Q: What is the target?

A: Rubrerythrin, a bacterial protein, though the chain used may be just one domain of it. The site is a stretch of helices and neighbouring loops, with both nonpolar and charged side chains. Every structure and effect here comes from a computer prediction, not a measurement.

Q: The target sequence is: MPIVFNAAEAFEMAQQIERNGARFYRKAADSNPAEASFLRQLADQEDEHLATFTELKNALPDRASESTAHDPDGEGSLYLQAIASGYVFDPKRDPSAILAGNETFQQIATTAIGLEKDSIVFYSGLKIVTLQQLGRDKLDLIIAEELQHIAWLSQKLDSK

The starting binder, a 64-residue minibinder, is: SPIPSPLAVFVIRFLSEILIIYKEANTEQGKKIIKEAREYLEEIRPYFGNEEDKELIRELLRKA

Co-folded model of the target and the binder:
Amino acid sequence: MPIVFNAAEAFEMAQQIERNGARFYRKAADSNPAEASFLRQLADQEDEHLATFTELKNALPDRASESTAHDPDGEGSLYLQAIASGYVFDPKRDPSAILAGNETFQQIATTAIGLEKDSIVFYSGLKIVTLQQLGRDKLDLIIAEELQHIAWLSQKLDSK
Amino acid sequence: SPIPSPLAVFVIRFLSEILIIYKEANTEQGKKIIKEAREYLEEIRPYFGNEEDKELIRELLRKA
Repeated sequence: MPIVFNAAEAFEMAQQIERNGARFYRKAADSNPAEASFLRQLADQEDEHLATFTELKNALPDRASESTAHDPDGEGSLYLQAIASGYVFDPKRDPSAILAGNETFQQIATTAIGLEKDSIVFYSGLKIVTLQQLGRDKLDLIIAEELQHIAWLSQKLDSK
Repeated sequence: SPIPSPLAVFVIRFLSEILIIYKEANTEQGKKIIKEAREYLEEIRPYFGNEEDKELIRELLRKA
């Protein structure tokens, strides 16, 4: 099903990505006492990103929530789908739902790195159209922080 | 290298919507956003992969 696209919906997708990420990290922390403080720190940073995307969405005029970009063949949505995972475009797919509660940290970190990569791909695609006046600098900072999450997760995997 | 067709559609439709939204708002901040959007469209226009997309950008710029 093609995604109906407008400026407010682009930022709403980002909000959902961050909300799901925070939920994933907190659920992982609940079942991994040794790494719980680290995983909750990542969740807290996802909450900060959610607040940032909320600010960016709320700065748009009210019309942006009612307007739909005319995308009858879904070609613009195909670009976003090509560069992002199904988790980005399917609000029913919550990555925290795949956690049974008995995963090793290696399994959690490997899944988390994948989610962070998917987020970075989506945000990089969104950045192409995010003007400076619309918050491109804030989007750059969020991308850098998601890359830092990958680096931290990778370092913990290597130190096993 | 040229911008692929799905990317060109995404860019043109998003920035067209931004131009429409902020032109209707008619605020000083909106005028700054319109100016930036126009400058950015001019900057990226040469990288679109076909002349039809380039002409759509030119028409959008004339109307905005």

How do they fit together?

A: The prediction cannot place this binder with confidence, so its contacts are unknown.

Q: The first candidate has methionine in place of the binder's Phe10, histidine in place of Tyr22 and asparagine in place of Glu36. Is that predicted to be good or bad for binding?

A: Bad. It also lacks a reliable pose, so contacts cannot explain why. The starting sequence remains the working design.

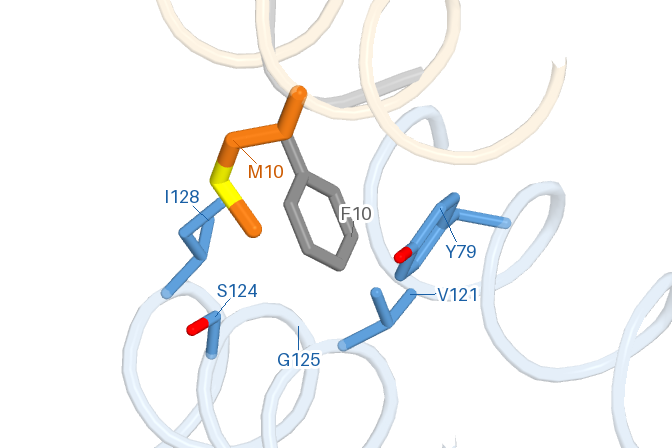
Methionine in place of Phe10 near target Tyr79 and Ile128, with the old binder laid onto the new pose, the old side chain gray, the new one orange and target residues blue. Here and below, any dashes link polar atoms that lie close in one sampled model; the discussion ignores those that don't recur across predictions.

Q: Is alanine in place of the binder's Arg13, whose contacts are likewise unknown, a neutral change for predicted binding?

A: No, it's highly beneficial, and this becomes the working design. The binder now has a credible pose, with Ala13 brushing the target's Phe5, Ala69 and His70. Alanine adds little contact itself, so the long, charged arginine was probably in the way.

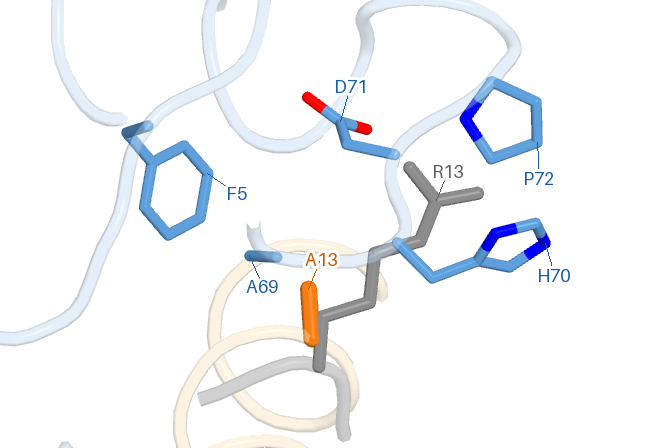
Alanine in place of Arg13, with target Phe5, Ala69, His70 and Asp71.

Q: Might isoleucine in place of that lightly touching Ala13 be expected to bind the target more poorly?

A: Yes, poorer binding is expected. Isoleucine presses against the target's Ala69 and Asp71 but loses Phe5 and His70. Together with the arginine result, this suggests room for only a small side chain. Alanine stays.

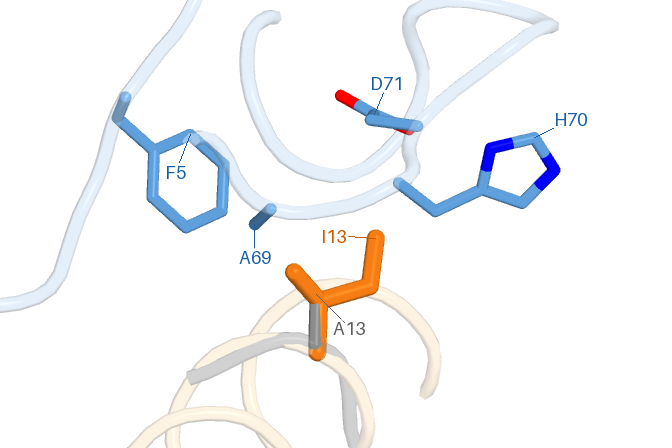
Isoleucine in place of Ala13, with target Phe5, Ala69, His70 and Asp71.

Q: Leu56, in the binder's third helix, has no lasting contact with the target. Is tyrosine in its place predicted to be good or bad?

A: Neither, and it isn't kept. The ring only grazes the target's His70, probably too lightly to matter, while the binder's Glu24 loses contact with target Arg63.

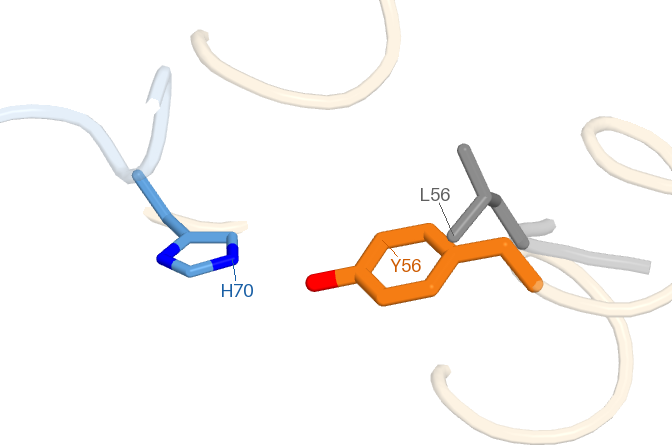
Tyrosine in place of Leu56, with target His70.

Q: The binder's Ile20 skims target Arg63, Ile21 rests on Pro61, Arg63 and Ala64, and Ile33 on Gln133. Are valine in place of Ile20, leucine in place of Ile21 and valine in place of Ile33 together neutral for predicted binding?

A: No, they're beneficial, and all three enter the working design. Leu21 and Val33 keep the same partners, Val20 has none, and the binder's Lys32 gains target Gln133 as Glu24 loses Arg63. The reshaped side chains may fit more comfortably, but the contacts give no clear explanation, and no single mutation can be credited.

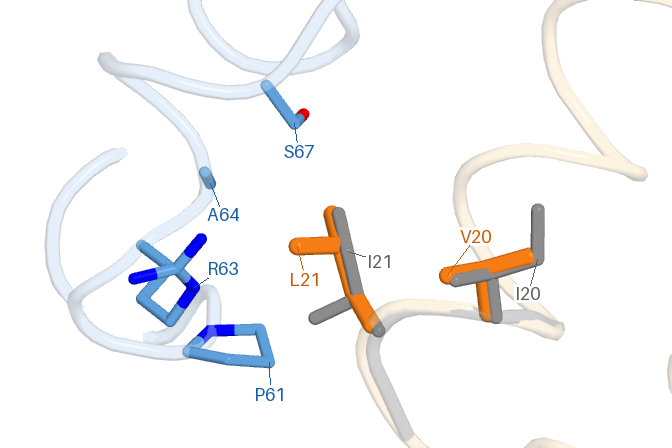
Leucine in place of Ile21 and valine in place of Ile20, with target Pro61, Arg63 and Ala64.

Q: Lys32, in the binder's second helix, now lies against target Gln133. Might glutamate in its place be expected to bind more poorly?

A: No; binding should be similar. Glutamate lies against the same uncharged glutamine, so the sign of the charge seems unimportant here. Lysine stays.

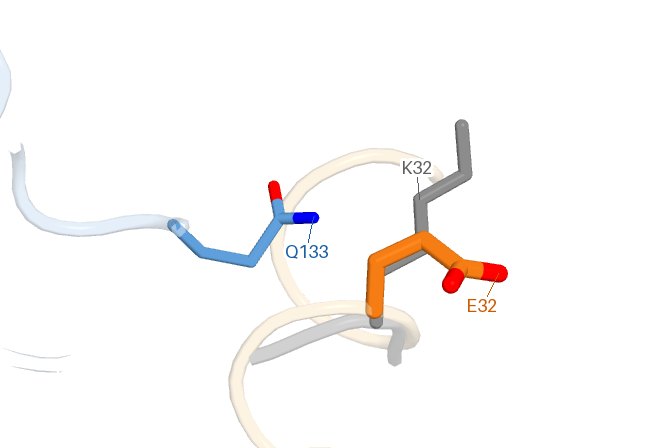
Glutamate in place of Lys32, with target Gln133.

Q: The binder's Ser5 grazes target Glu75, Phe10 nestles among Phe5, Gly76, Tyr79, Leu80 and Val129, and Val33 meets Gln133. Good or bad in the prediction: arginine in place of Ser5, leucine in place of Phe10 and serine in place of Val33?

A: Very bad, with no dependable pose left, so they are dropped. Leucine may underfill the nonpolar pocket that holds the ring, though either other mutation could be responsible.

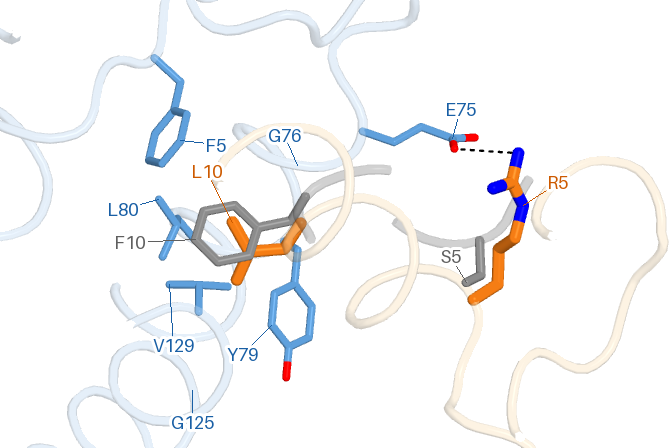
Leucine in place of Phe10 and arginine in place of Ser5, with target Phe5, Glu75, Tyr79 and Val129.

Q: The binder's Pro6 sits on target Tyr79, Tyr22 on Pro61 and Leu134, and Gln29 just reaches Gln133. Are serine in place of Pro6, tryptophan in place of Tyr22 and leucine in place of Gln29 predicted to be neutral?

A: No, they're detrimental, and are discarded. Ser6 only brushes the target's Glu75, Gly76 and Tyr79, and the binder's Val9 loses Gly76. Trp22 adds target Ala59 and Leu60, Val33 gains Leu134, and Leu29 still only skims Gln133. Looser packing at the start of the first helix may outweigh those gains, but the mutations aren't separated.

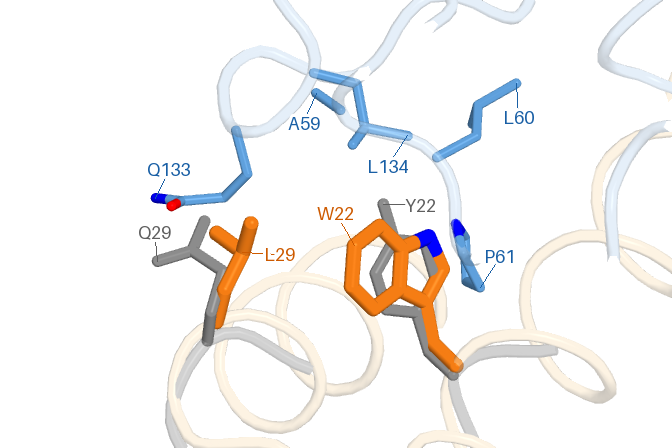
Tryptophan in place of Tyr22 and leucine in place of Gln29, with target Pro61, Gln133 and Leu134.

Q: The binder's Glu36 lies along target Leu131, Gln132 and Gln133, hydrogen bonding to both glutamines' backbone. Tyr40 bonds to the backbone of Ile128 and leans on it and Leu131. Might glycine in place of Glu36, glutamate in place of Tyr40 and tyrosine in place of the pocketed Phe10 be expected to bind more poorly?

A: Yes, much poorer binding is expected, and the pose becomes uncertain. Plausible causes include lost backbone bonds, a helix loosened by glycine and a hydroxyl pushed into a nonpolar pocket. None of the three is kept.

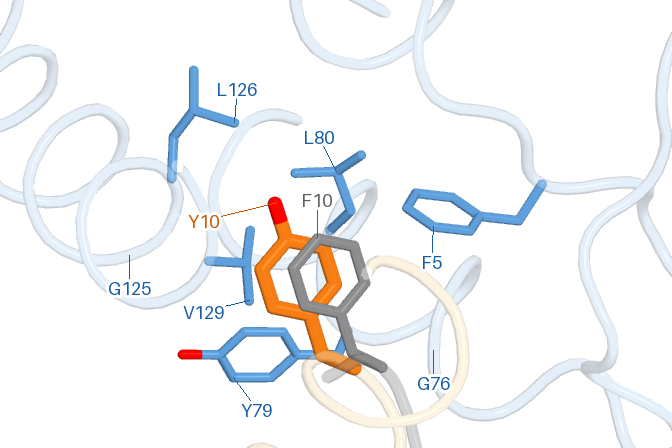
Tyrosine in place of Phe10, with target Phe5, Tyr79, Leu80 and Val129.

Q: The binder's Glu17 contacts target Asn6, Ala7, Ser67 and Ala69, hydrogen bonding to Ser67 and the backbone of Ala7. Is glutamine in its place predicted to be good or bad, together with lysine in place of Ser5, beside target Glu75, and leucine in place of the backbone-bonding Glu36?

A: Very bad. Again no pose can be trusted, and the working design stands. Leucine's side chain cannot make glutamate's hydrogen bonds, which may matter, but this candidate cannot single out a cause.

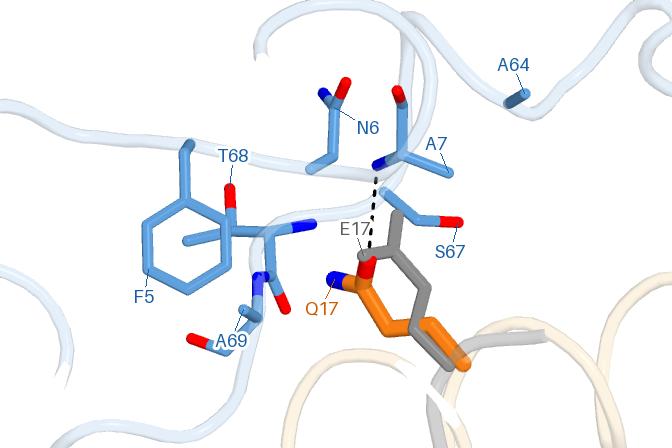
Glutamine in place of Glu17, with target Asn6, Ala7, Ser67 and Ala69.

Q: Is tyrosine in place of that same hydrogen-bonding Glu17, by itself, neutral for predicted binding?

A: No, it's detrimental, so glutamate stays. Tyrosine keeps the old neighbours and the Ser67 bond and adds target Thr68, while the binder's Ser5 bonds to Glu75. But its backbone bond moves from target Ala7 to Ala64. The Ala7 bond may be the valuable one, or the ring may be too bulky.

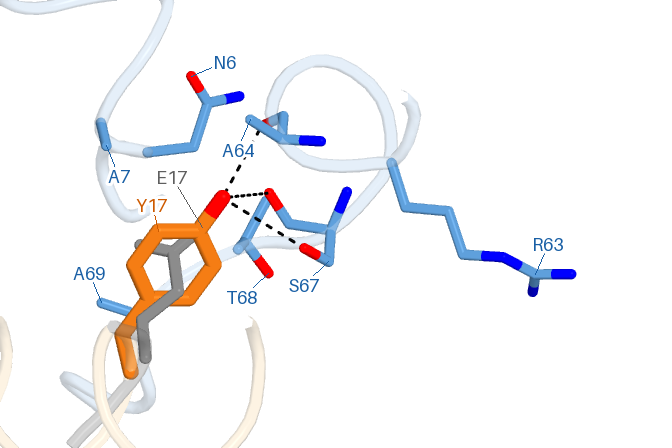
Tyrosine in place of Glu17, with target Ala7, Ala64, Ser67 and Thr68.

Q: Might phenylalanine in place of the binder's Tyr22, which rests on target Pro61 and Leu134, be expected to bind more poorly?

A: No; binding should be similar. The ring keeps both partners and adds Leu60, and the binder's Val33 reaches Leu134. The hydroxyl appears dispensable, though tyrosine is retained.

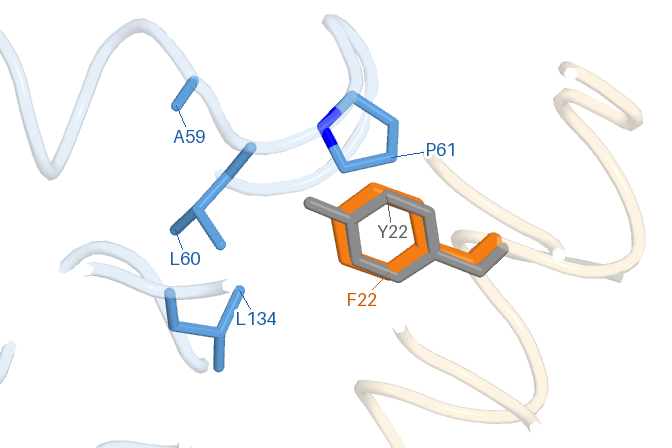
Phenylalanine in place of Tyr22, with target Leu60, Pro61 and Leu134.

Q: The binder's Val9 sits against target Glu75 and Gly76, while Asn50, in a loop, and Leu56 have no steady partners. Good or bad in the prediction: glycine in place of Val9, arginine in place of Asn50 and tyrosine in place of Leu56?

A: Good, and all three join the working design. Gly9 makes a backbone hydrogen bond to target Glu75, Arg50 forms salt bridges with Asp73 and Glu75, and Tyr56 settles on His70. The binder's Ser5 and Pro6 also engage Glu75, and Phe14 meets target Phe5.

Glycine may allow a closer approach while arginine complements the acidic patch. Tyrosine alone made little difference earlier, which points toward the other two or the combination.

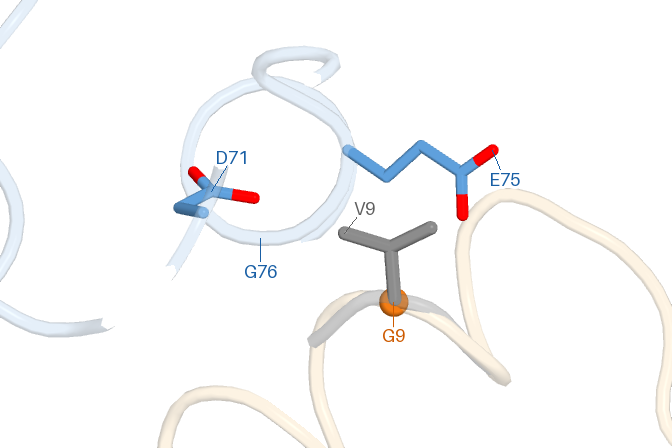
Glycine in place of Val9, with target Asp71, Glu75 and Gly76.

Q: The binder's Glu17 still bonds to target Ala7 and Ser67. Is glutamine in its place, now alone, predicted to be neutral?

A: Yes, neutral, and it isn't adopted. Glutamine keeps the Ala7 backbone bond and trades Ser67 for Thr68 and the backbone of Glu66. Shape and hydrogen bonding seem to matter more than charge. That suggests Lys5 or Leu36 drove the earlier loss, although the surrounding design has since changed.

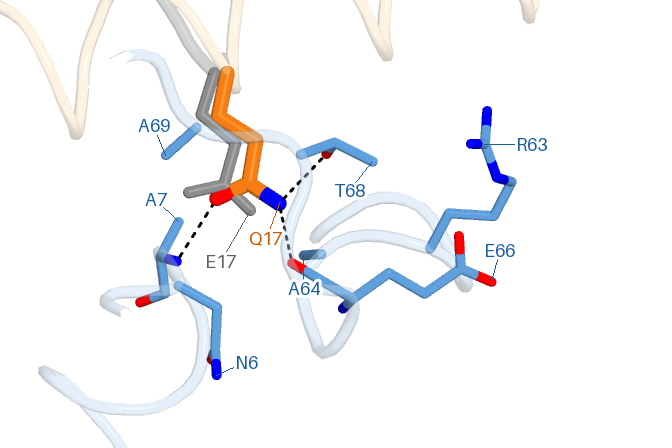
Glutamine in place of Glu17, with target Asn6, Ala7, Glu66 and Thr68.

Q: Might methionine in place of the binder's Leu15, which touches target Leu131, be expected to bind more poorly?

A: No; binding should be similar, and leucine stays. Methionine also reaches target Val129, the binder's Ile12 and Ser16 pick up His70, and Glu17 switches its bond from Ser67 to Thr68. Either nonpolar side chain seems to cover this spot adequately.

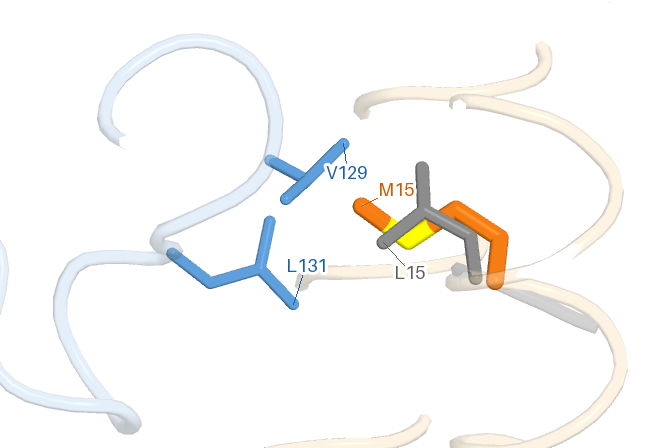
Methionine in place of Leu15, with target Val129 and Leu131.

Q: Glu52, in the binder's third helix, makes no regular contact. Is arginine in its place predicted to be good or bad?

A: Neither, so it isn't kept. It forms a salt bridge with target Asp73, while the binder's Ser16 bonds to the backbone of His70 and Glu17 again moves from Ser67 to Thr68. Arg50 already pairs with Asp73, so another positive charge may add little.

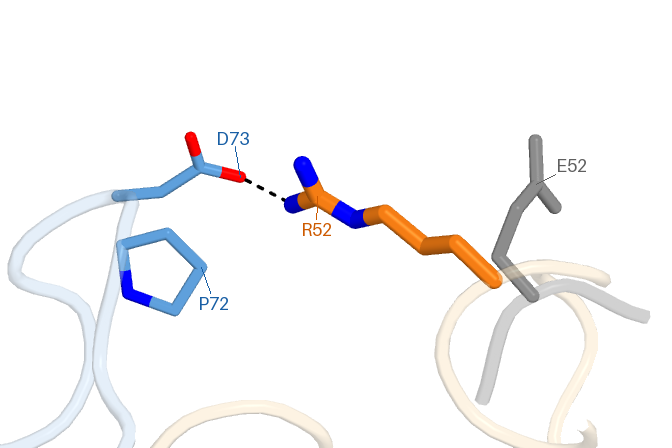
Arginine in place of Glu52, with target Pro72 and Asp73.

Q: Which design comes out best overall?

A: The one carrying Gly9, Ala13, Val20, Leu21, Val33, Arg50 and Tyr56. It has a confident modelled interface and is predicted to bind far better than the start.

Its sequence is: SPIPSPLAGFVIAFLSEILVLYKEANTEQGKKVIKEAREYLEEIRPYFGREEDKEYIRELLRKA

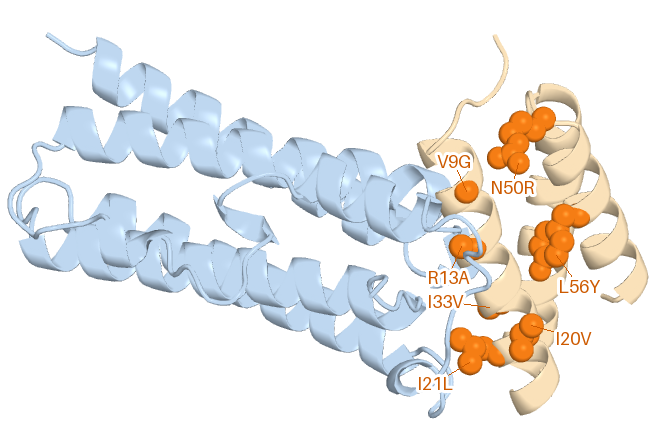
The whole final complex, with the target pale blue, the binder pale orange and side chains that differ from the start as orange spheres.

Q: What does this target want from a binder?

A: The predictions favor a first helix that lies close against it. The clearest preference is a small residue at binder position 13, by target Phe5 and Asp71. Phe10 fills the pocket around target Tyr79, Leu80 and Val129, supported by Pro6 and Phe14. Position 17 suits glutamate or glutamine bonded to the target's Ala7 backbone. Leu21 and either tyrosine or phenylalanine at 22 cover target Pro61, and leucine or methionine at 15 covers Leu131.

On the second helix, Glu36 and Tyr40 bond to the target's backbone from Ile128 to Gln133. Gly9 and Arg50 engage the acidic patch at target Asp73 and Glu75, though their benefit appears only in combination with Tyr56.

The predictions argue against bulk at binder position 13 and tyrosine at 17. They also suggest caution in replacing Ser5, Pro6, Phe10, Glu36 or Tyr40, although those losses all come from grouped mutations. Extra contacts at the edge, such as another salt bridge to target Asp73, need not improve predicted binding.